Design review of a minibinder against a bacterial DUF302 domain-containing protein

The surface that the binder covers on this bacterial DUF302 domain-containing protein runs from a pair of strands across a helical stretch to an adjoining loop. It presents aliphatic and aromatic side chains, several basic residues and exposed backbone. The binder is an 83-residue helical minibinder that meets it with helices 1 and 3. All structures here are computed models, and all binding outcomes are predicted from them, with nothing measured.

Target sequence: MDFDYTTTSSKDFDQAVQAVQDEVVKAGMRVLHIHDVQETLGNKGFKREPFKIIEFCNAKDAYDFLKIDIKIGLCLPCKINVYIKDGPASAEASAGKQTFISAMRPIILPQFFPDADFGERPKEIDQIIQGIVNNAK

Starting binder sequence: SSPAEEDAFEDMFFELMRELMLRVPRVVELRAQGRTAEAEEVRQAFRAEVREAAEPFDPSLLEMFSRLFDAKVRFQDALAAQQ

The two are predicted to dock like this:
């Protein structure tokens, strides 16, 4: 069972960020906030390539999961990350830097909360999130 | 419940979640600056907003949002401490 669904995008960084936001809205959810990790780290003197965390939710799902166990809130809201991957020192020059879109898979939640009954909702959200990522890339 | 009541609940819950996500980093910043009394004021203002907004829907949301807020602050404190 994979922790994440991660893929490359043909879009540049800003276009991928906008595409993810558009697809979240098309899927019937709301974007709560976007964290600019590069800016946050840069303000502290640490450098990295562009990285944004797009936080979104469906209020009913968030409410239901928090009623099951408040500790699930540590994984909420749902997040899709868009980032430029720094090549390793040995990376091919022609490969360059790539845009990635990455999401944690909700299907991992039940293994951390074995006494909770999630029903089918983690699988349903997992499919929605994969659809968002696939349509945005 | 009716569609209008469900929309009102969603609007309330989404707004409280948005307020939480905006205020958690402010509390983390204030705490990092040693301004703990001001951080507590922000936290208590958020709790008061939750109490008022949630009362007509589900009063138990006060505890839910309060615990979520504190968990998020603790998590972001740990991230801010990294180099």
């Amino acid at each position: 069972m994979d922790f994440d669904y991660t893929t490359t995008s043909s879009k540049d960084f800003d276009q991928a960020v906008q595409a993810v936001q558009d697809e979240v809205v098309k899927a019937g959810m709301r974007v709560l906030h976007i964290h600019d990790v590069q800016e946050t780290l840069g303000n502290k003197g640490f450098k990295r390539e562009p990285f944004k965390i797009i936080e979104f939710c469906n209020a009913k799902d968030a409410y239901d999961f928090l009623k099951i166990d408040i500790k699930i809130g540590l994984c909420l809201p749902c997040k899709i990350n868009v980032y430029i991957k720094d090549g390793p020192a040995s990376a091919e020059a022609s490969a360059g830097k790539q845009t990635f879109i990455s999401a944690m898979r909700p299907i991992i939640l039940p293994q951390f909360f074995p006494d909770a009954d999630f029903g089918e909702r983690p699988k349903e959200i997992d499919q929605i999130i994969q659809g968002i990522v696939n349509n945005a890339k | 419940s009716s569609p209008a009541e469900e929309d009102a609940f969603e609007d309330m819950f989404f707004e409280l979640m948005r307020e939480l996500m905006l205020r958690v980093p402010r509390v983390v910043e204030l705490r990092a600056q040693g301004r703990t009394a001001e951080a507590e004021e922000v936290r208590q203002a958020f709790r008061a907003e939750v109490r008022e907004a949630a009362e007509p829907f589900d009063p138990s949301l006060l505890e839910m949002f309060s615990r979520l807020f504190d968990a998020k602050v603790r998590f972001q404190d740990a991230l801010a401490a990294q180099q």

In the starting model, binder helix 1 lies across target R30, L32, C57, A59, A62 and Y63 and reaches P77. Helix 3 follows the target from Y63 past L66, K67 and I70 to G73 and L76. Each round makes its substitutions in the parent sequence, meaning the best design up to that point, and is judged against it. Substitutions always refer to the binder.

Round 1. The R18I and M21V variant should bind the target about as well as the parent sequence. Binder R18 donates a hydrogen bond to the backbone of target L32, whereas isoleucine makes a nonpolar contact with that residue. Valine at 21 keeps the methionine's contact with target P77 and adds H33. The new packing may offset the lost hydrogen bond, although the two effects cannot be separated. Neither substitution is kept.

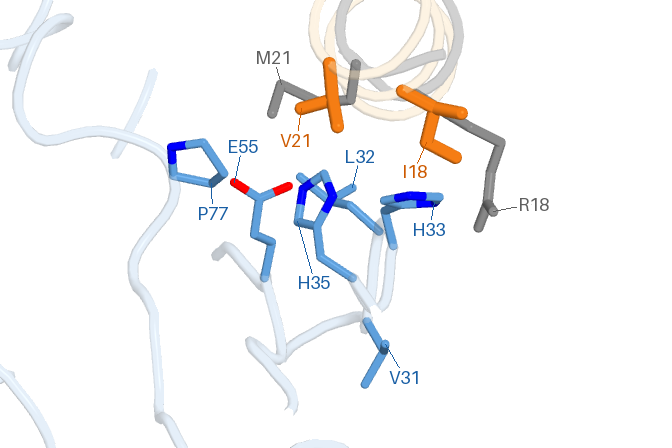
R18I and M21V near target L32, H33 and P77, with old side chains in gray, new ones in orange and target residues in blue. In every panel, a dashed line is a polar contact in that particular model; the text counts only contacts that most of the models share.

Round 2. The binder with F14D is predicted to roughly match the parent sequence. The phenylalanine lies against target R30, L32 and C57. Aspartate gives up C57, stays against the other two and forms a salt bridge with R30. Any benefit from that charge pair may be spent on stripping water from the carboxylate. The parent sequence stands.

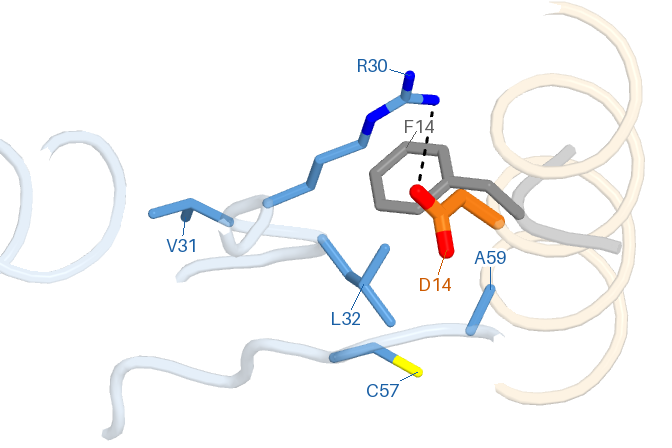
F14D with target R30, L32 and C57.

Round 3. Predicted binding verdict for F13G: worsened. Binder F13 rests on target A59, A62 and Y63, and with glycine in its place the binder has no reliable position on the target. Glycine removes the ring that covers this nonpolar patch and also tends to loosen a helix, so either effect could be responsible. F13 stays.

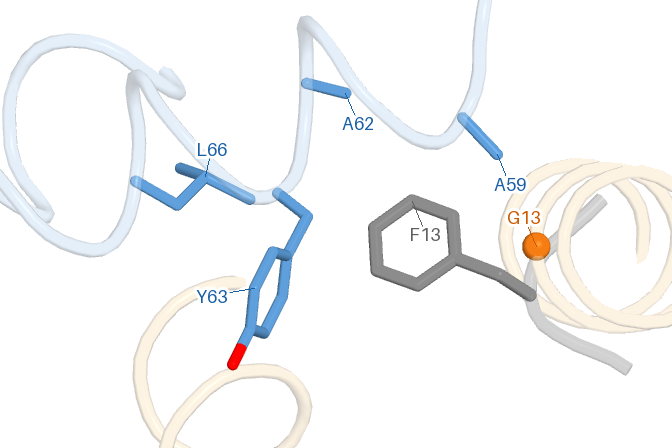
F13G facing target A59, A62, Y63 and L66.

Round 4. Modeling suggests that M17I with L61F loosens binding relative to the parent sequence. Binder M17 contacts target L32, and binder L61 contacts target Y63. The variant yields no dependable complex from which to read new contacts. A branched isoleucine or a larger aromatic ring could each fit poorly, but neither can be singled out, and both are dropped.

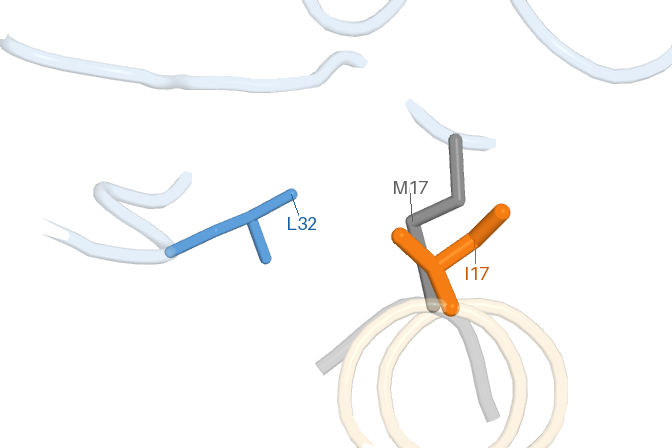
M17I beside target L32.

Round 5. The K72G variant is expected to bind less tightly than the parent sequence. Binder K72 hydrogen bonds to the backbone of target G73 and L76, where the helical stretch gives way to a loop. Glycine has no side chain to reach those groups, and the variant's placement becomes uncertain. The lysine probably anchors this part of helix 3, though added flexibility from glycine may also matter. K72 is retained.

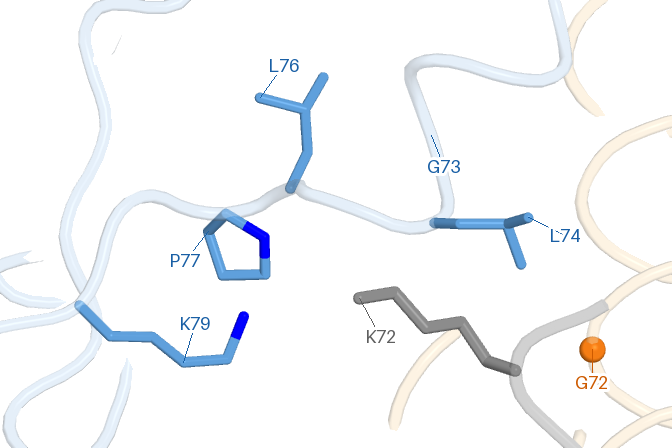
K72G near target G73, L74, L76 and P77.

Round 6. The binder with Q83L is computed to be about level with the parent sequence. Position 83 is the binder's C-terminal residue, and neither glutamine nor leucine holds a lasting contact with the target. Extra hydrophobicity presumably offers little where there is no partner surface to bury it against. The substitution is not carried forward.

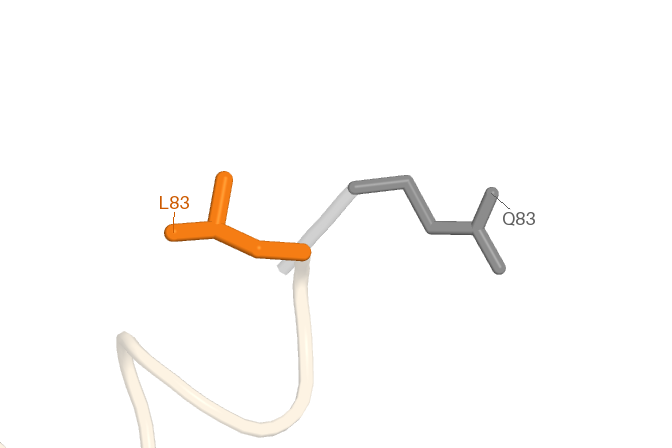
Q83L, with the old binder overlaid on the new pose and no target residue close enough to draw.

Round 7. For M64Y, the predicted verdict is weaker binding. Binder M64, on helix 3, fits among target Y63, L66 and K67, while the tyrosine variant has no well-defined bound arrangement. A flexible methionine can follow the contours between these side chains, and a rigid ring with a polar tip may be unable to. M64 stays.

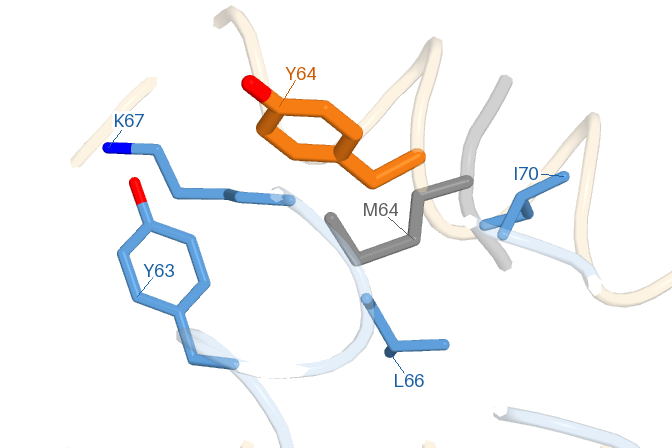
M64Y among target Y63, L66, K67 and I70.

Round 8. The models suggest that F14R weakens binding compared with the parent sequence. Phenylalanine contacts target R30, L32 and C57, and no trustworthy pose emerges with arginine. A likely reason is that the substitution puts a long, positively charged side chain next to target R30, adding repulsion while remaining bulky. The parent sequence is unchanged.

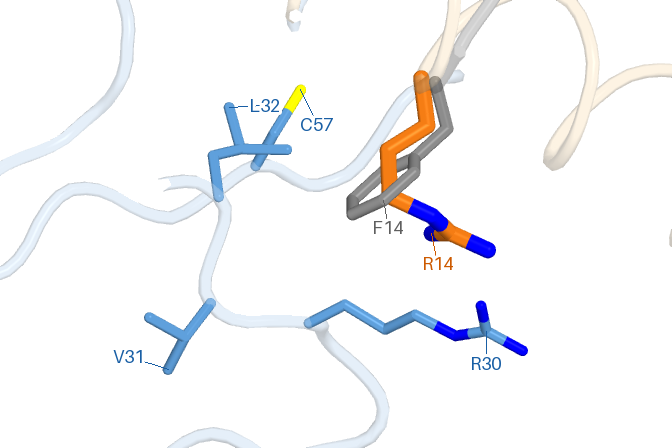
F14R with target R30, V31, L32 and C57.

Round 9. The F14Y and D58F variant should bind about as tightly as the parent sequence. Tyrosine keeps the contacts with target R30, L32 and C57, extends to N58 and A59, and hydrogen bonds to the backbone of C57 and A59. Binder R18 also gains a hydrogen bond to the backbone of target V31. Meanwhile, the hydrogen bond from binder loop residue D58 to target Y63 is lost, and the new phenylalanine only grazes that residue. Gains and losses may cancel, but neither substitution is tested alone. Neither is kept.

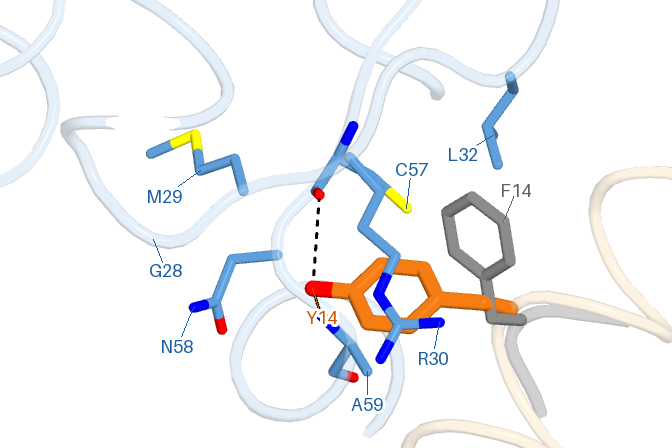
F14Y near target R30, L32, C57, N58 and A59.

Round 10. The binder with D11E is predicted to perform much like the parent sequence. Aspartate and glutamate at this helix 1 position both form a salt bridge with target R30. The flexible arginine can probably accommodate the extra methylene, so the length of the acid makes little difference. D11 remains.

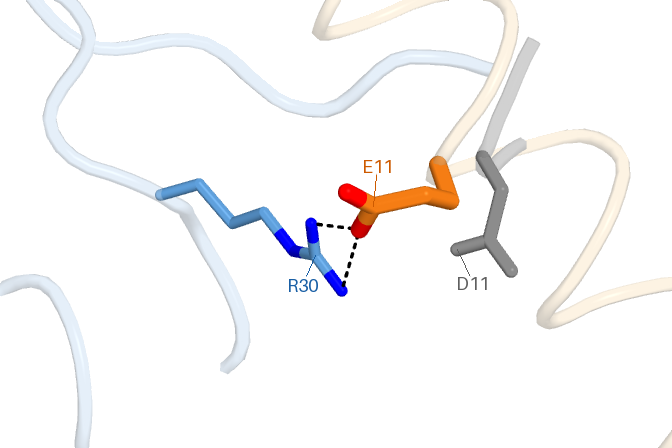
D11E opposite target R30.

Round 11. Computed binding verdict for L68P: worsened. Binder L68 sits against target L66 and G73, and the proline variant cannot be placed on the target with confidence. Proline lacks both the leucine's reach and the backbone NH that a helix needs, so it plausibly distorts helix 3 as well as removing a hydrophobic contact. L68 is retained.

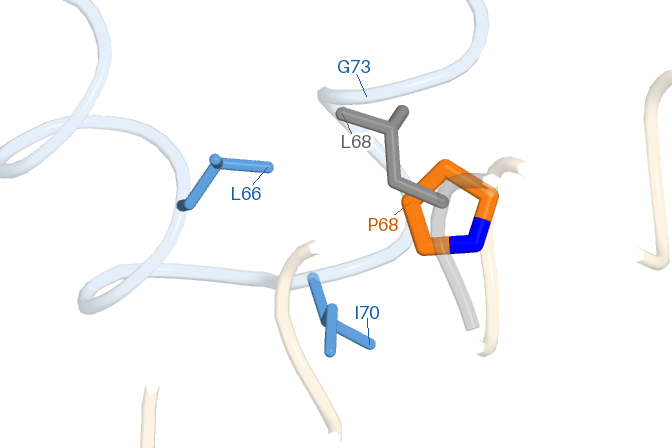
L68P facing target L66, I70 and G73.

Round 12. The modeled complex suggests that F14S tightens binding by a large margin over the parent sequence. Serine touches only target R30, giving up L32 and C57. Elsewhere on helix 1, binder F9 gains contact with target A59, and binder E10 meets target N58 and hydrogen bonds to the backbone of A59. Removing the ring appears to let the helix seat more favorably. On this reading, tyrosine and arginine remain too large, and aspartate makes room but pays for partly burying a charge. F14S enters the parent sequence.

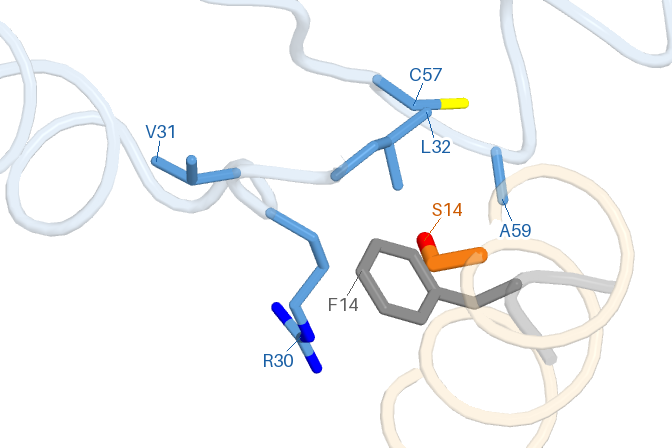
F14S with target R30, L32, C57 and A59.

Round 13. The A71L variant should bind the target more tightly than the parent sequence. Alanine at this helix 3 position scarcely reaches target L74, whereas leucine packs against it. The longer side chain probably fills a gap and shields nonpolar surface on both partners from water. A71L is carried forward with F14S.

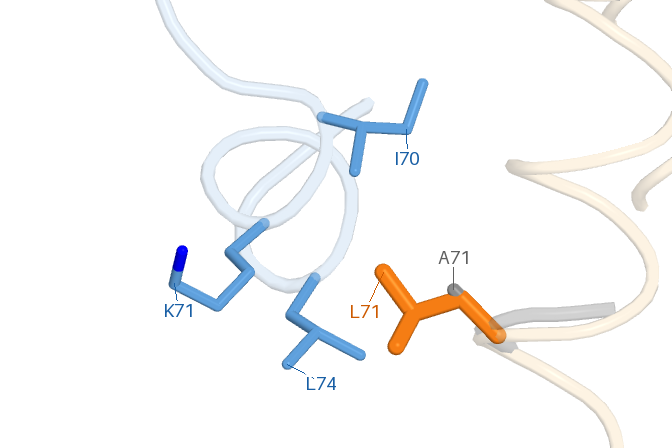
A71L near target I70, K71 and L74.

Round 14. The binder with M21G and F75A is predicted to outbind the parent sequence. Binder M21 contacts target P77, while glycine holds no stable contact. Binder F75 lies against target L74, which alanine only brushes, and binder M17 also loses its contact with target L32. These losses do not explain the gain. Less bulk might ease the overall fit, but that is conjecture, and neither substitution can be credited alone. Both join the parent sequence.

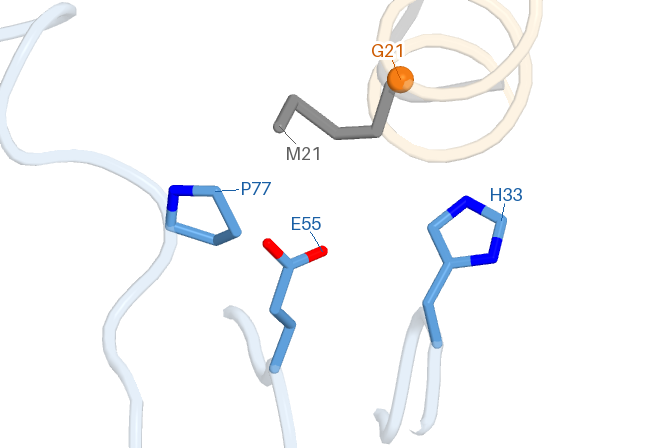
M21G near target H33, E55 and P77.

Round 15. For R18S, the predicted verdict is roughly steady binding. In the current parent sequence, binder R18 lies along target L32 and hydrogen bonds to the backbone of V31. Serine keeps L32 and trades the V31 bond for target H33, which it packs against and hydrogen bonds to through both backbone and side chain. Binder L71 also picks up target K71. The two sets of interactions seem to be of similar value, and R18 stays.

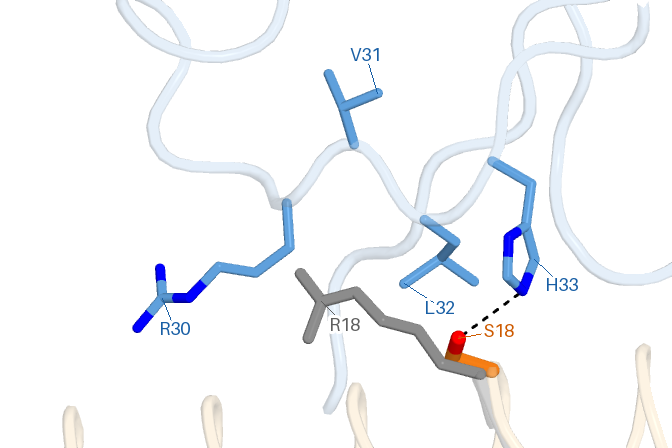
R18S alongside target V31, L32 and H33.

Round 16. The modeled complex suggests that D11E with S14F loosens binding relative to the parent sequence. Glutamate preserves the salt bridge to target R30, and phenylalanine spreads over target R30, V31, L32 and C57. However, binder F9 leaves target A59, and binder E10 and R18 lose their hydrogen bonds to the backbone of target A59 and V31, respectively. Because D11E alone changes little in round 10 and F14S alone helps greatly in round 12, the restored ring is the likelier cause. Neither substitution is kept.

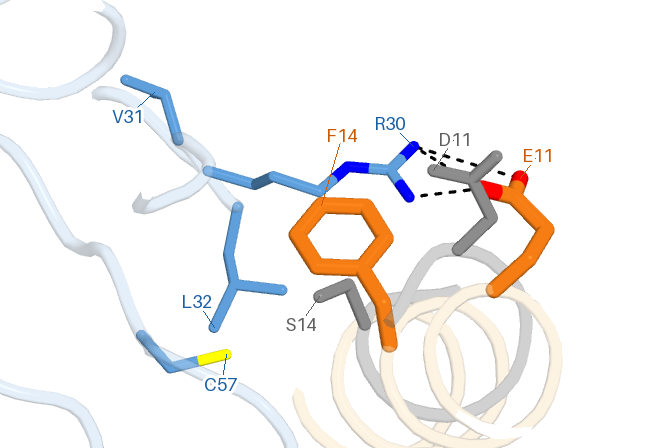
D11E and S14F with target R30, V31, L32 and C57.

The best design overall comes from round 14 and carries F14S, M21G, A71L and F75A. It is predicted to bind far better than the starting design, and its interface is modeled with confidence.

Final binder sequence: SSPAEEDAFEDMFSELMRELGLRVPRVVELRAQGRTAEAEEVRQAFRAEVREAAEPFDPSLLEMFSRLFDLKVRAQDALAAQQ

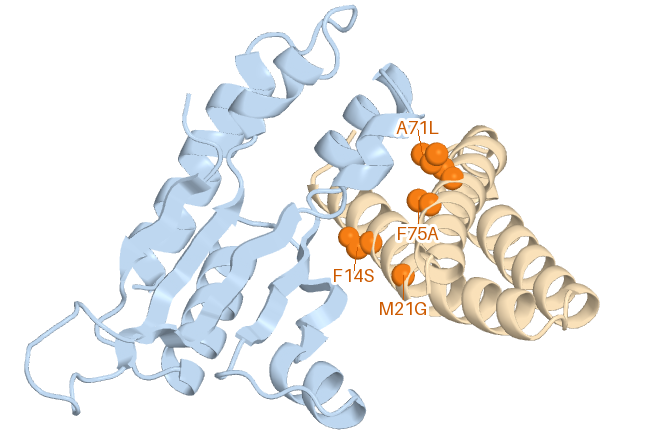
The whole final complex, with the target in pale blue, the binder in pale orange and the side chains that differ from the start as orange spheres.

The predictions favor a binder that covers the target's helical stretch with well-fitted hydrophobic side chains: an aromatic F13 over target A59, A62 and Y63, a flexible M64 among target Y63, L66 and K67, L68 against target L66 and G73, and L71 reaching target I70 and L74. Polar contacts flank this core. Binder K72 and E10 hydrogen bond to target backbone, binder D58 bonds to target Y63, and either acid at binder position 11 pairs with target R30.

Beside target R30, the models prefer a small, uncharged serine at binder position 14, even though an aromatic ring there touches more of the target. Small residues at binder positions 21 and 75 are favored as a pair, while positions 18 and 83 tolerate the changes tried. The predictions argue against a ring or a long positive side chain at 14, tyrosine at 64, glycine at 13 or 72, proline at 68, and the combination of M17I with L61F.